Interface changes in a helical minibinder against a Bacillota recombinase zinc beta ribbon domain-containing protein

The surface covered by the binder, on a recombinase zinc beta ribbon domain-containing protein from Bacillota, combined exposed aromatic side chains with a cluster of acidic ones. The binder was an 80-residue helical minibinder. Structures and changes in binding alike were computed, and nothing was measured at the bench.

Target sequence: MSLLKGLIYCSKCGKKHKFKKRAKKHTYVCSTYDNYGANHCSRNQINEDEVLWLISGHFNIFEDEIDRSFIQDNISKIIGNPESEEVKVIYKNGEESIYSSSLIIR

Starting binder sequence: VNERYVAAALVQIAEILELAFGRAVSERFLMRRFERLSRMSREEARRRLRRMLERLERLYGDSAAFRAHRRRLEEAIEGV

A model of the two together, with the target as the first chain:
Amino acid sequence: MSLLKGLIYCSKCGKKHKFKKRAKKHTYVCSTYDNYGANHCSRNQINEDEVLWLISGHFNIFEDEIDRSFIQDNISKIIGNPESEEVKVIYKNGEESIYSSSLIIR
Amino acid sequence: VNERYVAAALVQIAEILELAFGRAVSERFLMRRFERLSRMSREEARRRLRRMLERLERLYGDSAAFRAHRRRLEEAIEGV
């Protein structure tokens, strides 16, 4: 089951990401890119497990304690920026966590 | 639990993240995980650490960094 479906947005085009299962990985890619190609947006691939690491650190819990109900109760949205390579998690209480593909910023 | 092995396992996890993909793991994150794991039963701590290993394998299992550290991580988990 895809835990983050419907919550991830691409900052370049504003559209949601689509869930893609690749081998054992749960990933999400920009729907504009997936439907129309690189001339219209960036792939902006986001790995579910990396987002779960960030969320787990924010709440001081383990990743296996995060299910769909927990996500729906606590996560407002997730924004992937393909230009900065940052992923921002916005929590329902207004707090934010930021993850970068080059460094964990927090 | 044996706290030395809990700490060793978390160090291996952090090294995999840093070496494979340049992702620094904050000291705060590691200390919070250490504190929680150290208060668990041996079996529960082992289970949680093995699930972390499984996630690292999914993300980085093809990398030389993961393969170089996997055995040490497994040995640390067994010592918990």
């Amino acid at each position: 089951m895809s835990l983050l479906k419907g919550l991830i947005y691409c900052s370049k085009c504003g559209k949601k990401h689509k869930f893609k299962k690749r081998a054992k990985k749960h990933t999400y890619v920009c729907s504009t890119y997936d439907n129309y190609g690189a001339n219209h947006c960036s792939r902006n691939q986001i790995n579910e497990d990396e987002v779960l690491w960030l969320i787990s650190g924010h709440f001081n819990i383990f990743e296996d304690e995060i299910d769909r109900s927990f996500i729906q109760d606590n996560i407002s949205k997730i924004i992937g920026n393909p230009e900065s390579e940052e992923v921002k998690v916005i929590y329902k209480n207004g707090e934010e966590s930021i993850y970068s593909s080059s460094l964990i910023i927090r | 639990v044996n706290e030395r092995y809990v700490a060793a396992a978390l160090v291996q996890i952090a090294e995999i993240l840093e070496l494979a993909f340049g992702r620094a793991v904050s000291e705060r994150f590691l200390m919070r995980r250490f504190e929680r794991l150290s208060r668990m039963s041996r079996e529960e701590a082992r289970r949680r650490l093995r699930r972390m290993l499984e996630r690292l394998e999914r993300l980085y299992g093809d990398s030389a960094a993961f393969r170089a550290h996997r055995r040490r991580l497994e040995e640390a988990i067994e010592g918990v």

In the starting model, Ile13, Leu17 and Phe29 of the binder packed against Trp53 of the target, while Leu37, Met40 and Met52 packed against Phe62. Binder arginines surrounded this greasy core and faced the target's Asp49, Glu63, Asp64 and Glu65. Each variant below was built on the template, meaning the best design so far by prediction, and replaced it only when predicted to bind better.

The first variant combined R32F, R33G and L37F on helix 2. Had these changes gone ahead, the template was predicted to remain by far the better binder of the target. In the template, Arg32 packed on Asn60 of the target, and Leu37 on Phe62. Arg33 hydrogen-bonded to Ser56 and to the backbone of Ile61, packed on Phe62 and formed a salt bridge with Glu63. The variant's placement was too uncertain for its new contacts to be read. Glycine has no side chain with which to replace those of Arg33, which may have contributed, but the three changes were not separated.

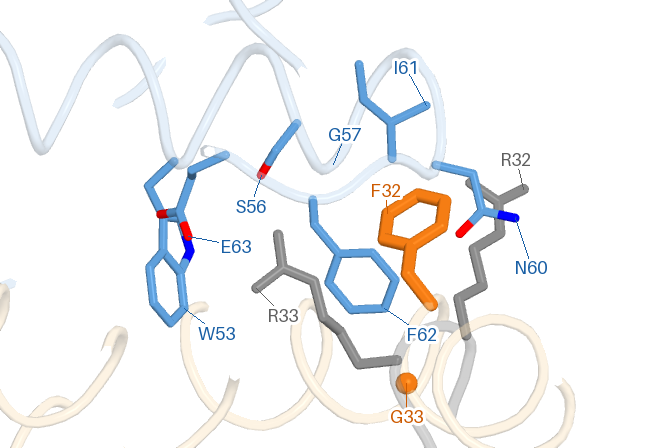
R33G and R32F near target residues Trp53, Ser56, Gly57, Asn60, Ile61, Phe62 and Glu63, with the old side chains in gray, the new ones in orange and the target in blue. The close-ups each come from a single predicted structure, whose polar contacts are dashed; only those that persist from model to model count as bonds in the text.

The next variant carried R48K on helix 3 and R67K on helix 4. It showed better predicted binding than the template, and both changes were carried forward. Arg48 had packed on Phe62 and Glu65 of the target and formed salt bridges with Asp64 and Glu65. Lys48 kept both salt bridges and the packing on Phe62, but packed on Asp64 instead of Glu65. Residue 67 had no steady target contact before or after. Lysine preserved the positive charge opposite the acidic pair, which fits the retained salt bridges but does not explain the gain.

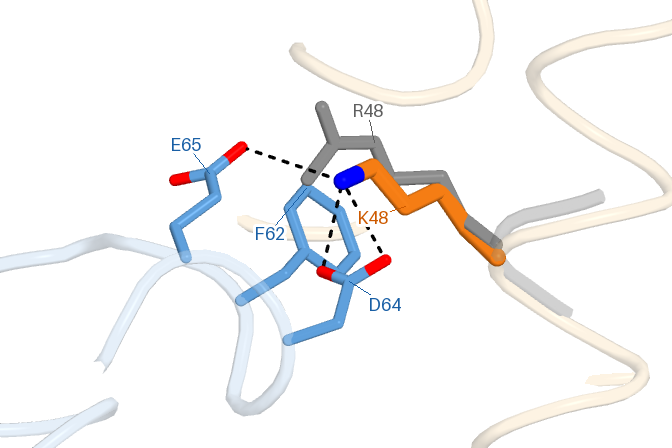
R48K near target residues Phe62, Asp64 and Glu65.

F21L, R28K and R33Q were then introduced together. Applied to this binder, they were predicted to be strongly detrimental to binding the target, and the template stood. Phe21, on helix 1, had made only light contact with Ser101 of the target, and Arg28 had no steady contact. Arg33 still held its hydrogen bonds, its packing on Phe62 and its salt bridge with Glu63. No reliable placement was obtained for the variant. Glutamine is uncharged and could not have kept that salt bridge, a plausible part of the loss.

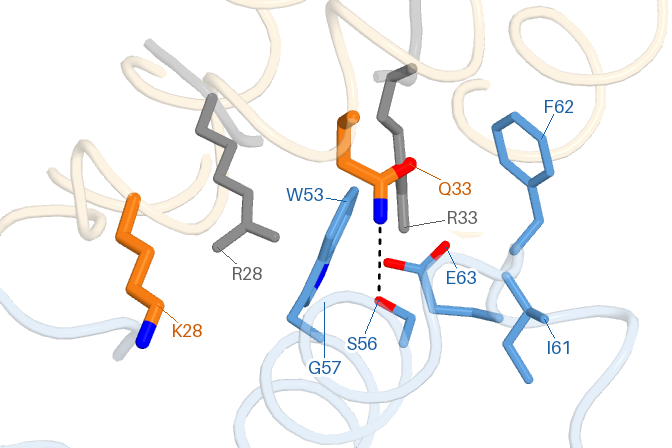
R33Q and R28K near target residues Trp53, Ser56, Gly57, Ile61, Phe62 and Glu63.

A narrower variant paired F21L with R33Q and left Arg28 in place. Its predicted affinity probably sank far below the template's, so neither change was kept. The contacts at stake were again the slight touch of Phe21 on Ser101 and the much fuller set made by Arg33 with Ser56, Ile61, Phe62 and Glu63. The model again gave no dependable placement. R28K was therefore not needed for a poor result, although F21L and R33Q remained unseparated.

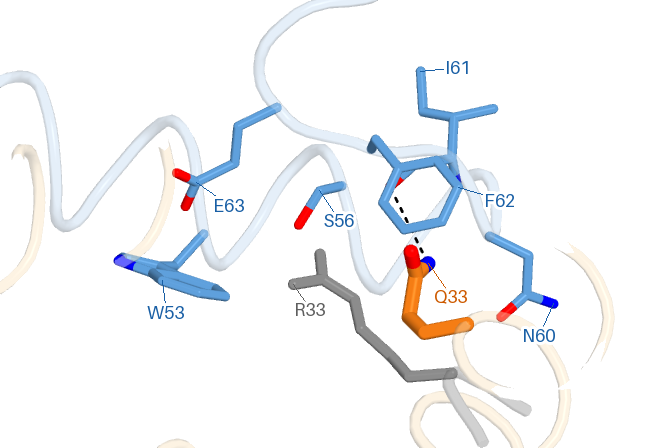
R33Q near target residues Trp53, Ser56, Asn60, Ile61, Phe62 and Glu63.

M31E, R33Q and K48R formed the next combination, the last of these restoring the original arginine. Had it gone ahead, the template was predicted to remain much the better binder of the target. Met31, on helix 2, had no steady target contact. Arg33 made the contacts already described, and Lys48 packed on Phe62 and Asp64 while pairing with Asp64 and Glu65. The variant's contacts could not be read with confidence. Loss of the positive charge facing Glu63 may again have contributed, this time without F21L, but the other two changes clouded the comparison.

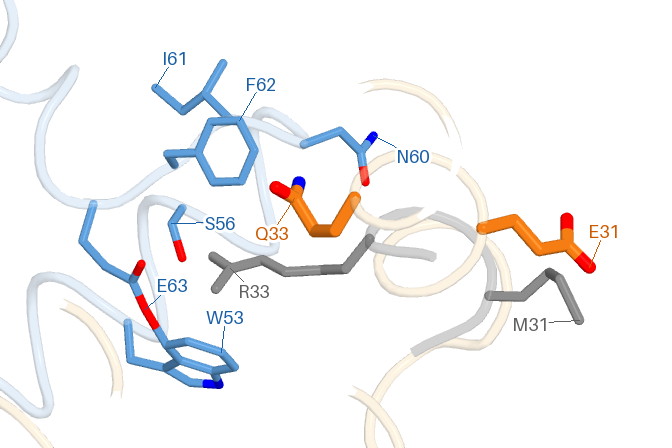
R33Q and M31E near target residues Trp53, Ser56, Asn60, Ile61, Phe62 and Glu63.

L17V on helix 1 was combined with M40H in the loop after helix 2. The variant showed far poorer predicted binding, and the template was retained. Leu17 had only grazed Trp53 of the target, whereas Met40 packed on Phe62. The new contacts could not be resolved. Valine is smaller than leucine and histidine more polar than methionine, so weaker greasy contact is a reasonable inference, with no way to divide the effect.

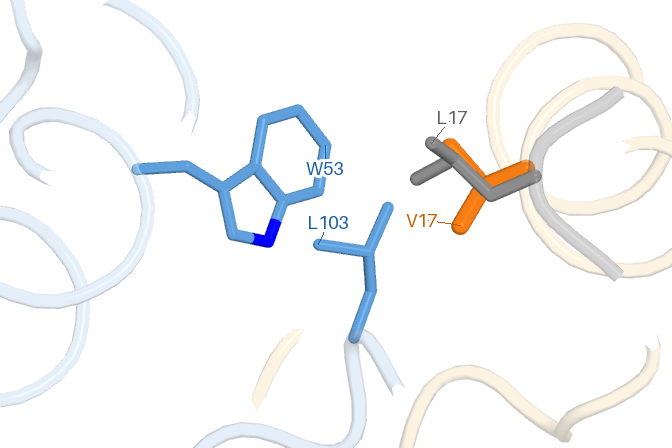
L17V near target residues Trp53 and Leu103.

F21L returned with S26A and R28K, while Arg33 was left intact. Applied to this binder, the three changes were predicted to be strongly beneficial for binding the target, and all were carried forward. Leu21 packed on Glu50, Trp53 and Tyr99 of the target, where Phe21 had merely touched Ser101. Residue 26 had no steady contact before or after, and Lys28 lightly met Gly57 and Ser97. The binder also shifted on the target: Leu19 and Ala20 gained packing on Ile105 and Tyr60 on Glu50, while Phe29 lost packing on Gly57 and Lys48 on Asp64. Leucine's greasy side chain suited the two aromatic residues, but the shift prevents crediting F21L alone.

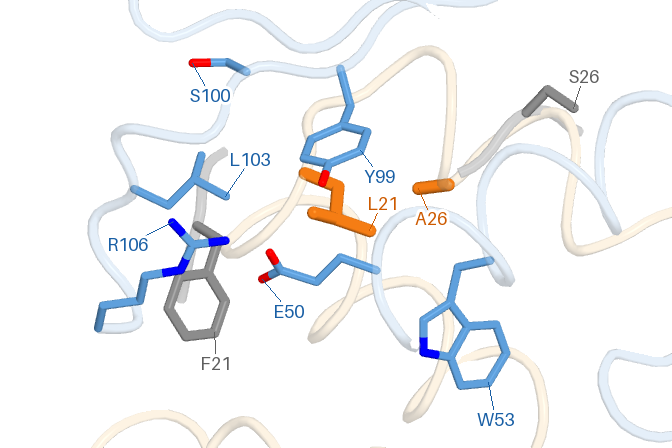
F21L and S26A near target residues Glu50, Trp53, Tyr99, Ser100, Leu103 and Arg106, with the old binder laid onto the new pose.

L21Q and R55E were tested next. The variant's predicted affinity probably sank far below the template's, and neither change was kept. Gln21 still packed on Glu50 and Tyr99 of the target but lost the packing on Trp53. On helix 3, Arg55 had formed a salt bridge with Asp49 and packed on Glu63; Glu55 instead sat close to Glu63. The hydrogen bond from Ser63 of the binder to the backbone of Ile105 also disappeared. Like charges repel, which probably made R55E costly, though L21Q may have added to the loss.

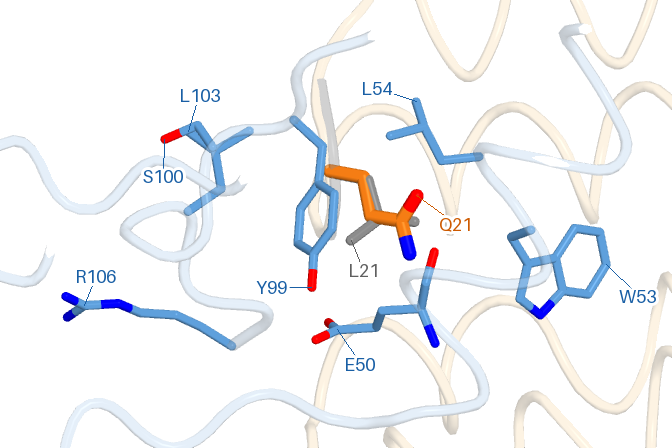
L21Q near target residues Glu50, Trp53, Leu54, Tyr99, Ser100, Leu103 and Arg106.

A20V was paired with S63M, in the loop after helix 3. Had they gone ahead, the template was predicted to remain by far the better binder of the target. Ala20 had packed on Ile105, whereas Val20 packed on Ile104. Ser63 had packed on Ile105 and hydrogen-bonded to its backbone; Met63 kept no steady contact. Leu19 lost its packing on Ile105, and Tyr60 moved from Ile105 to Ile104. Methionine lacks serine's hydroxyl group, consistent with the lost hydrogen bond, but the share due to each change is unknown.

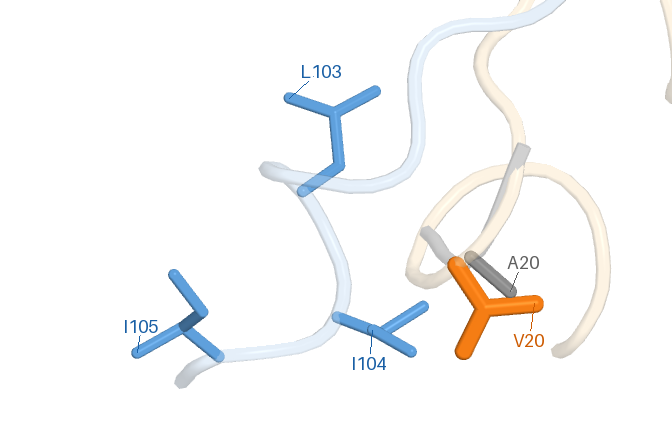
A20V near target residues Leu103, Ile104 and Ile105.

R32Q and R33Q replaced neighboring arginines on helix 2. The variant showed better predicted binding, and both changes entered the template. Gln32 packed on Gly57 and Asn60 of the target and hydrogen-bonded to the backbone of Gly57, where Arg32 had packed on Asn60 alone. Gln33 only lightly touched Phe62, giving up the hydrogen bonds and salt bridge of Arg33. Elsewhere, Leu21 gained a backbone-to-backbone hydrogen bond with Ser100, and Arg36 gained packing on Asn60 and Ile61. Salt bridges from Arg36 to Glu65 and from Arg51 to Asp64 were lost, as was packing of Met52 on Phe62. Glutamine can hydrogen-bond without a charge, which suits the new contact at position 32. R33Q, present in earlier poor combinations, was evidently tolerable in this setting.

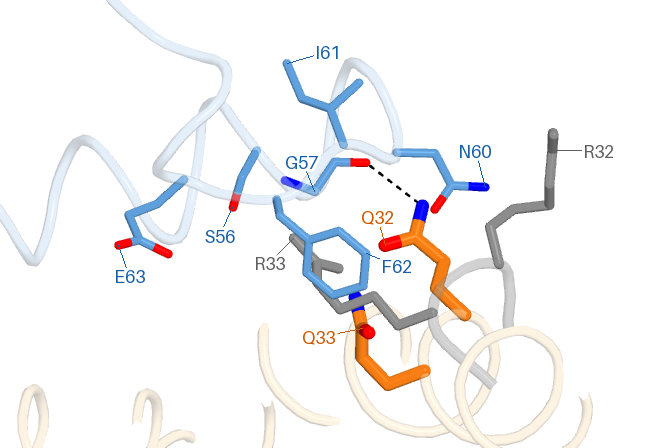
R33Q and R32Q near target residues Ser56, Gly57, Asn60, Ile61, Phe62 and Glu63.

K28Q and M52R came next. Applied to this binder, they were predicted to be detrimental to binding the target, and the template was unchanged. Gln28 packed on Gly57 as Lys28 had. Arg52 kept the packing of Met52 on Trp53 and added packing on Phe62 and a salt bridge with Glu63. Ile13 also gained packing on Trp53, and Arg58 a salt bridge with Asp49. Against this, Leu21 lost packing on Trp53, Arg36 lost packing on Asn60, and Arg51 lost its salt bridge with Glu63. The new charge pair may simply have replaced an old one; the contacts do not settle why the balance was unfavorable.

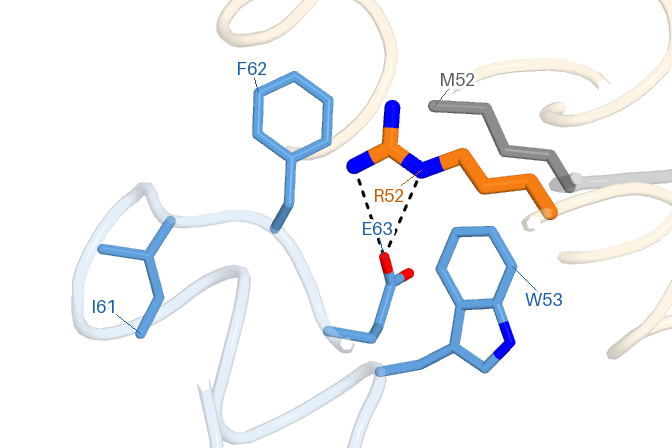
M52R near target residues Trp53, Ile61, Phe62 and Glu63.

L21D and L59K placed charged residues on helices 1 and 3. The variant's predicted affinity probably sank far below the template's, and both leucines stayed. Leu21 packed on Glu50, Trp53 and Tyr99 of the target and shared a backbone hydrogen bond with Ser100. Leu59 packed on Asn47, Asp49 and Glu50. The variant had no trustworthy placement. A charged aspartate is poorly suited to packing against aromatic residues, a likely contribution that cannot be separated from that of L59K.

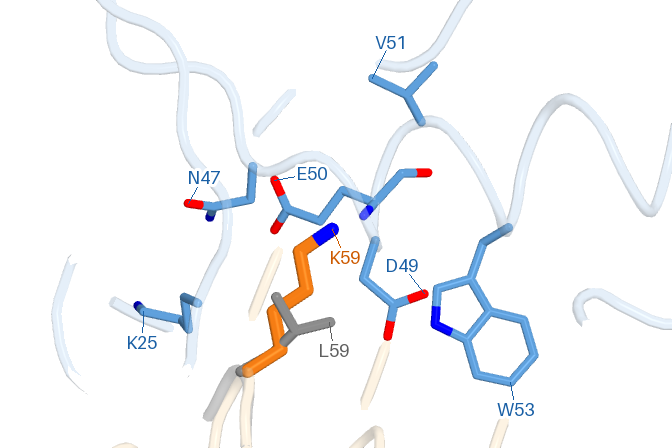
L59K near target residues Lys25, Asn47, Asp49, Glu50, Val51 and Trp53, with the variant laid onto the earlier design's pose.

A20T was joined by V25W at the start of helix 2. Had they gone ahead, the template was predicted to remain much the better binder of the target. Ala20 had packed on Ile105 and shared a backbone hydrogen bond with Ser102; Thr20 packed on Glu50 and Ile105 without that bond. Val25 had lightly touched Leu54, Ile98 and Tyr99, whereas Trp25 packed on Trp53 and Leu54 and hydrogen-bonded to the backbone of Trp53. Leu21, however, lost its packing on Glu50 and its backbone bond with Ser100, and Gln32 lost its hydrogen bond to Gly57. Both new side chains were larger, and their bulk may have disturbed these neighbors.

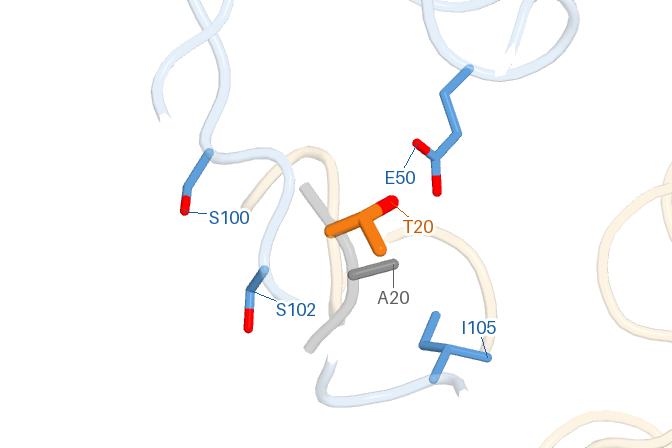
A20T near target residues Glu50, Ser100, Ser102 and Ile105.

L21F, F29W and L59Y were combined in another variant. It showed far poorer predicted binding, and none of the changes was kept. Phe21 packed on the same residues as Leu21 but lost the backbone bond with Ser100, and Trp29 still packed on Trp53. Tyr59 kept packing on Asp49, added packing on Lys25 and hydrogen-bonded to the backbone of His26, but gave up Asn47 and Glu50. Ala20 lost its backbone bond with Ser102, and Arg51 its salt bridge with Glu63, although Arg51 gained one with Asp64. The added aromatic bulk may have cost the backbone contacts, but no single change could be blamed.

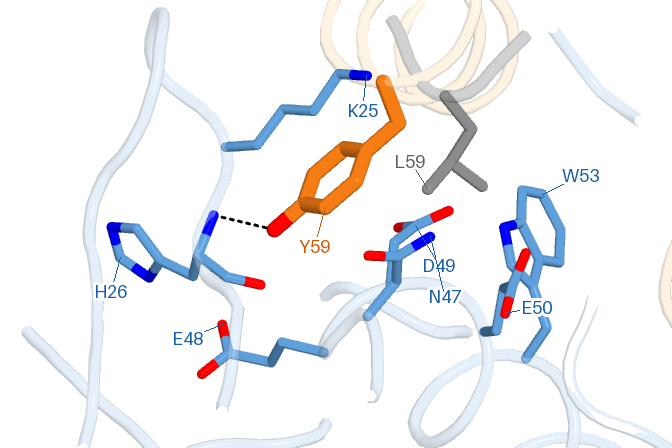
L59Y near target residues Lys25, His26, Asn47, Glu48, Asp49, Glu50 and Trp53.

R36H and K48A altered helices 2 and 3. Applied to this binder, they were predicted to be strongly detrimental to binding the target, and the template stood. Arg36 had hydrogen-bonded to both the side chain and the backbone of Asn60 and packed on Asn60, Ile61 and Phe62. His36 lost the backbone bond and the packing on Ile61. Lys48 had packed on Phe62 and paired with Asp64; Ala48 made no steady contact. Alanine is short and uncharged, so it could not replace that salt bridge, a probable part of the loss.

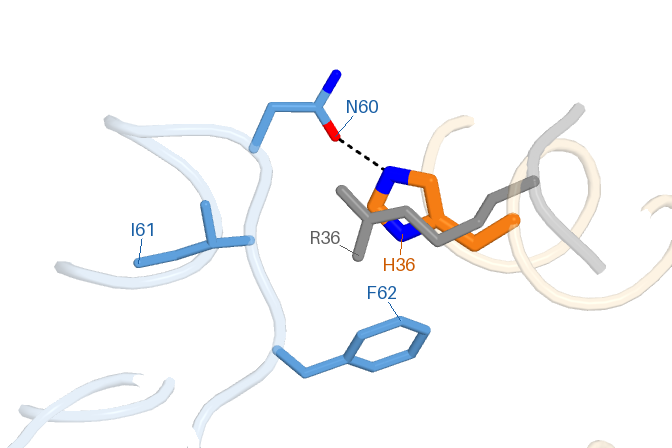
R36H near target residues Asn60, Ile61 and Phe62.

M40R and L59I were then introduced together. The variant's predicted affinity probably sank far below the template's, and neither change was adopted. Arg40 still packed on Phe62. Ile59 kept Asn47 and Asp49 but exchanged Glu50 for Trp53. Elsewhere, Leu21 lost its backbone bond with Ser100, Arg51 its salt bridge with Glu63, and Met52 its packing on Trp53, while Arg36 gained a salt bridge with Glu65. The contacts at the changed positions differed too little to explain so large a drop.

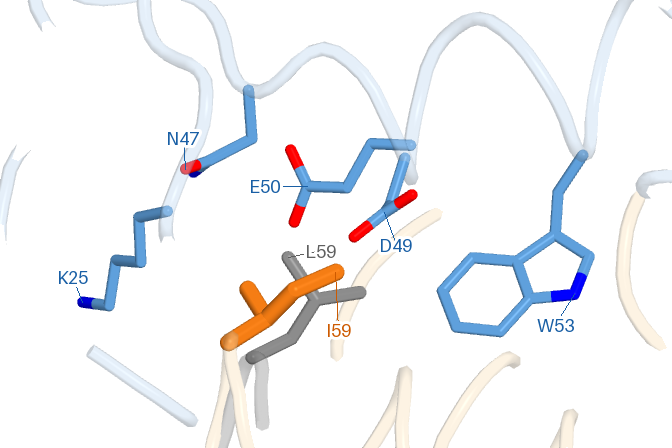
L59I near target residues Lys25, Asn47, Asp49, Glu50 and Trp53.

The best design overall was the variant that added R32Q and R33Q to the earlier R48K, R67K, F21L, S26A and R28K. It was predicted to bind far better than the starting binder, with a confidently modelled interface.

Final binder sequence: VNERYVAAALVQIAEILELALGRAVAEKFLMQQFERLSRMSREEARRKLRRMLERLERLYGDSAAFKAHRRRLEEAIEGV

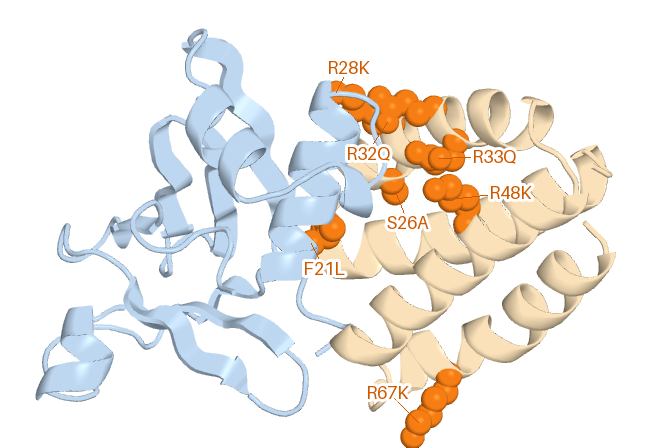
The whole final complex, with the target in pale blue, the binder in pale orange and the side chains that differ from the start as orange spheres.

For this target, the predictions favored a greasy center with charged and polar residues around it. At binder position 21, leucine packed against Trp53 and Tyr99, and combinations bringing glutamine, aspartate or phenylalanine there fared worse. Position 20 seemed to want a small residue: alanine sat beside Ile105 and Ser102, and both valine and threonine appeared in poorer variants. Leucine at 59 and methionine at 40 were likewise favored over every replacement tried, although always with a second change present.

Around that center, positive side chains suited the acidic surface. Lys48 faced Asp64, Arg51 faced Glu63, and Arg55 faced both Asp49 and Glu63; an acidic residue at 55 is best avoided. Arg36 served Asn60 and Phe62, and Ser63 the backbone of Ile105. Position 32 favored a polar side chain able to reach Gly57 and Asn60. Position 33 depended on context, since glutamine accompanied both poor and improved variants. More charge or more bulk was not reliably better, as M52R and V25W, each with a companion change, gained contacts but came with weaker predicted binding. Because no change was tested alone, these preferences remain provisional.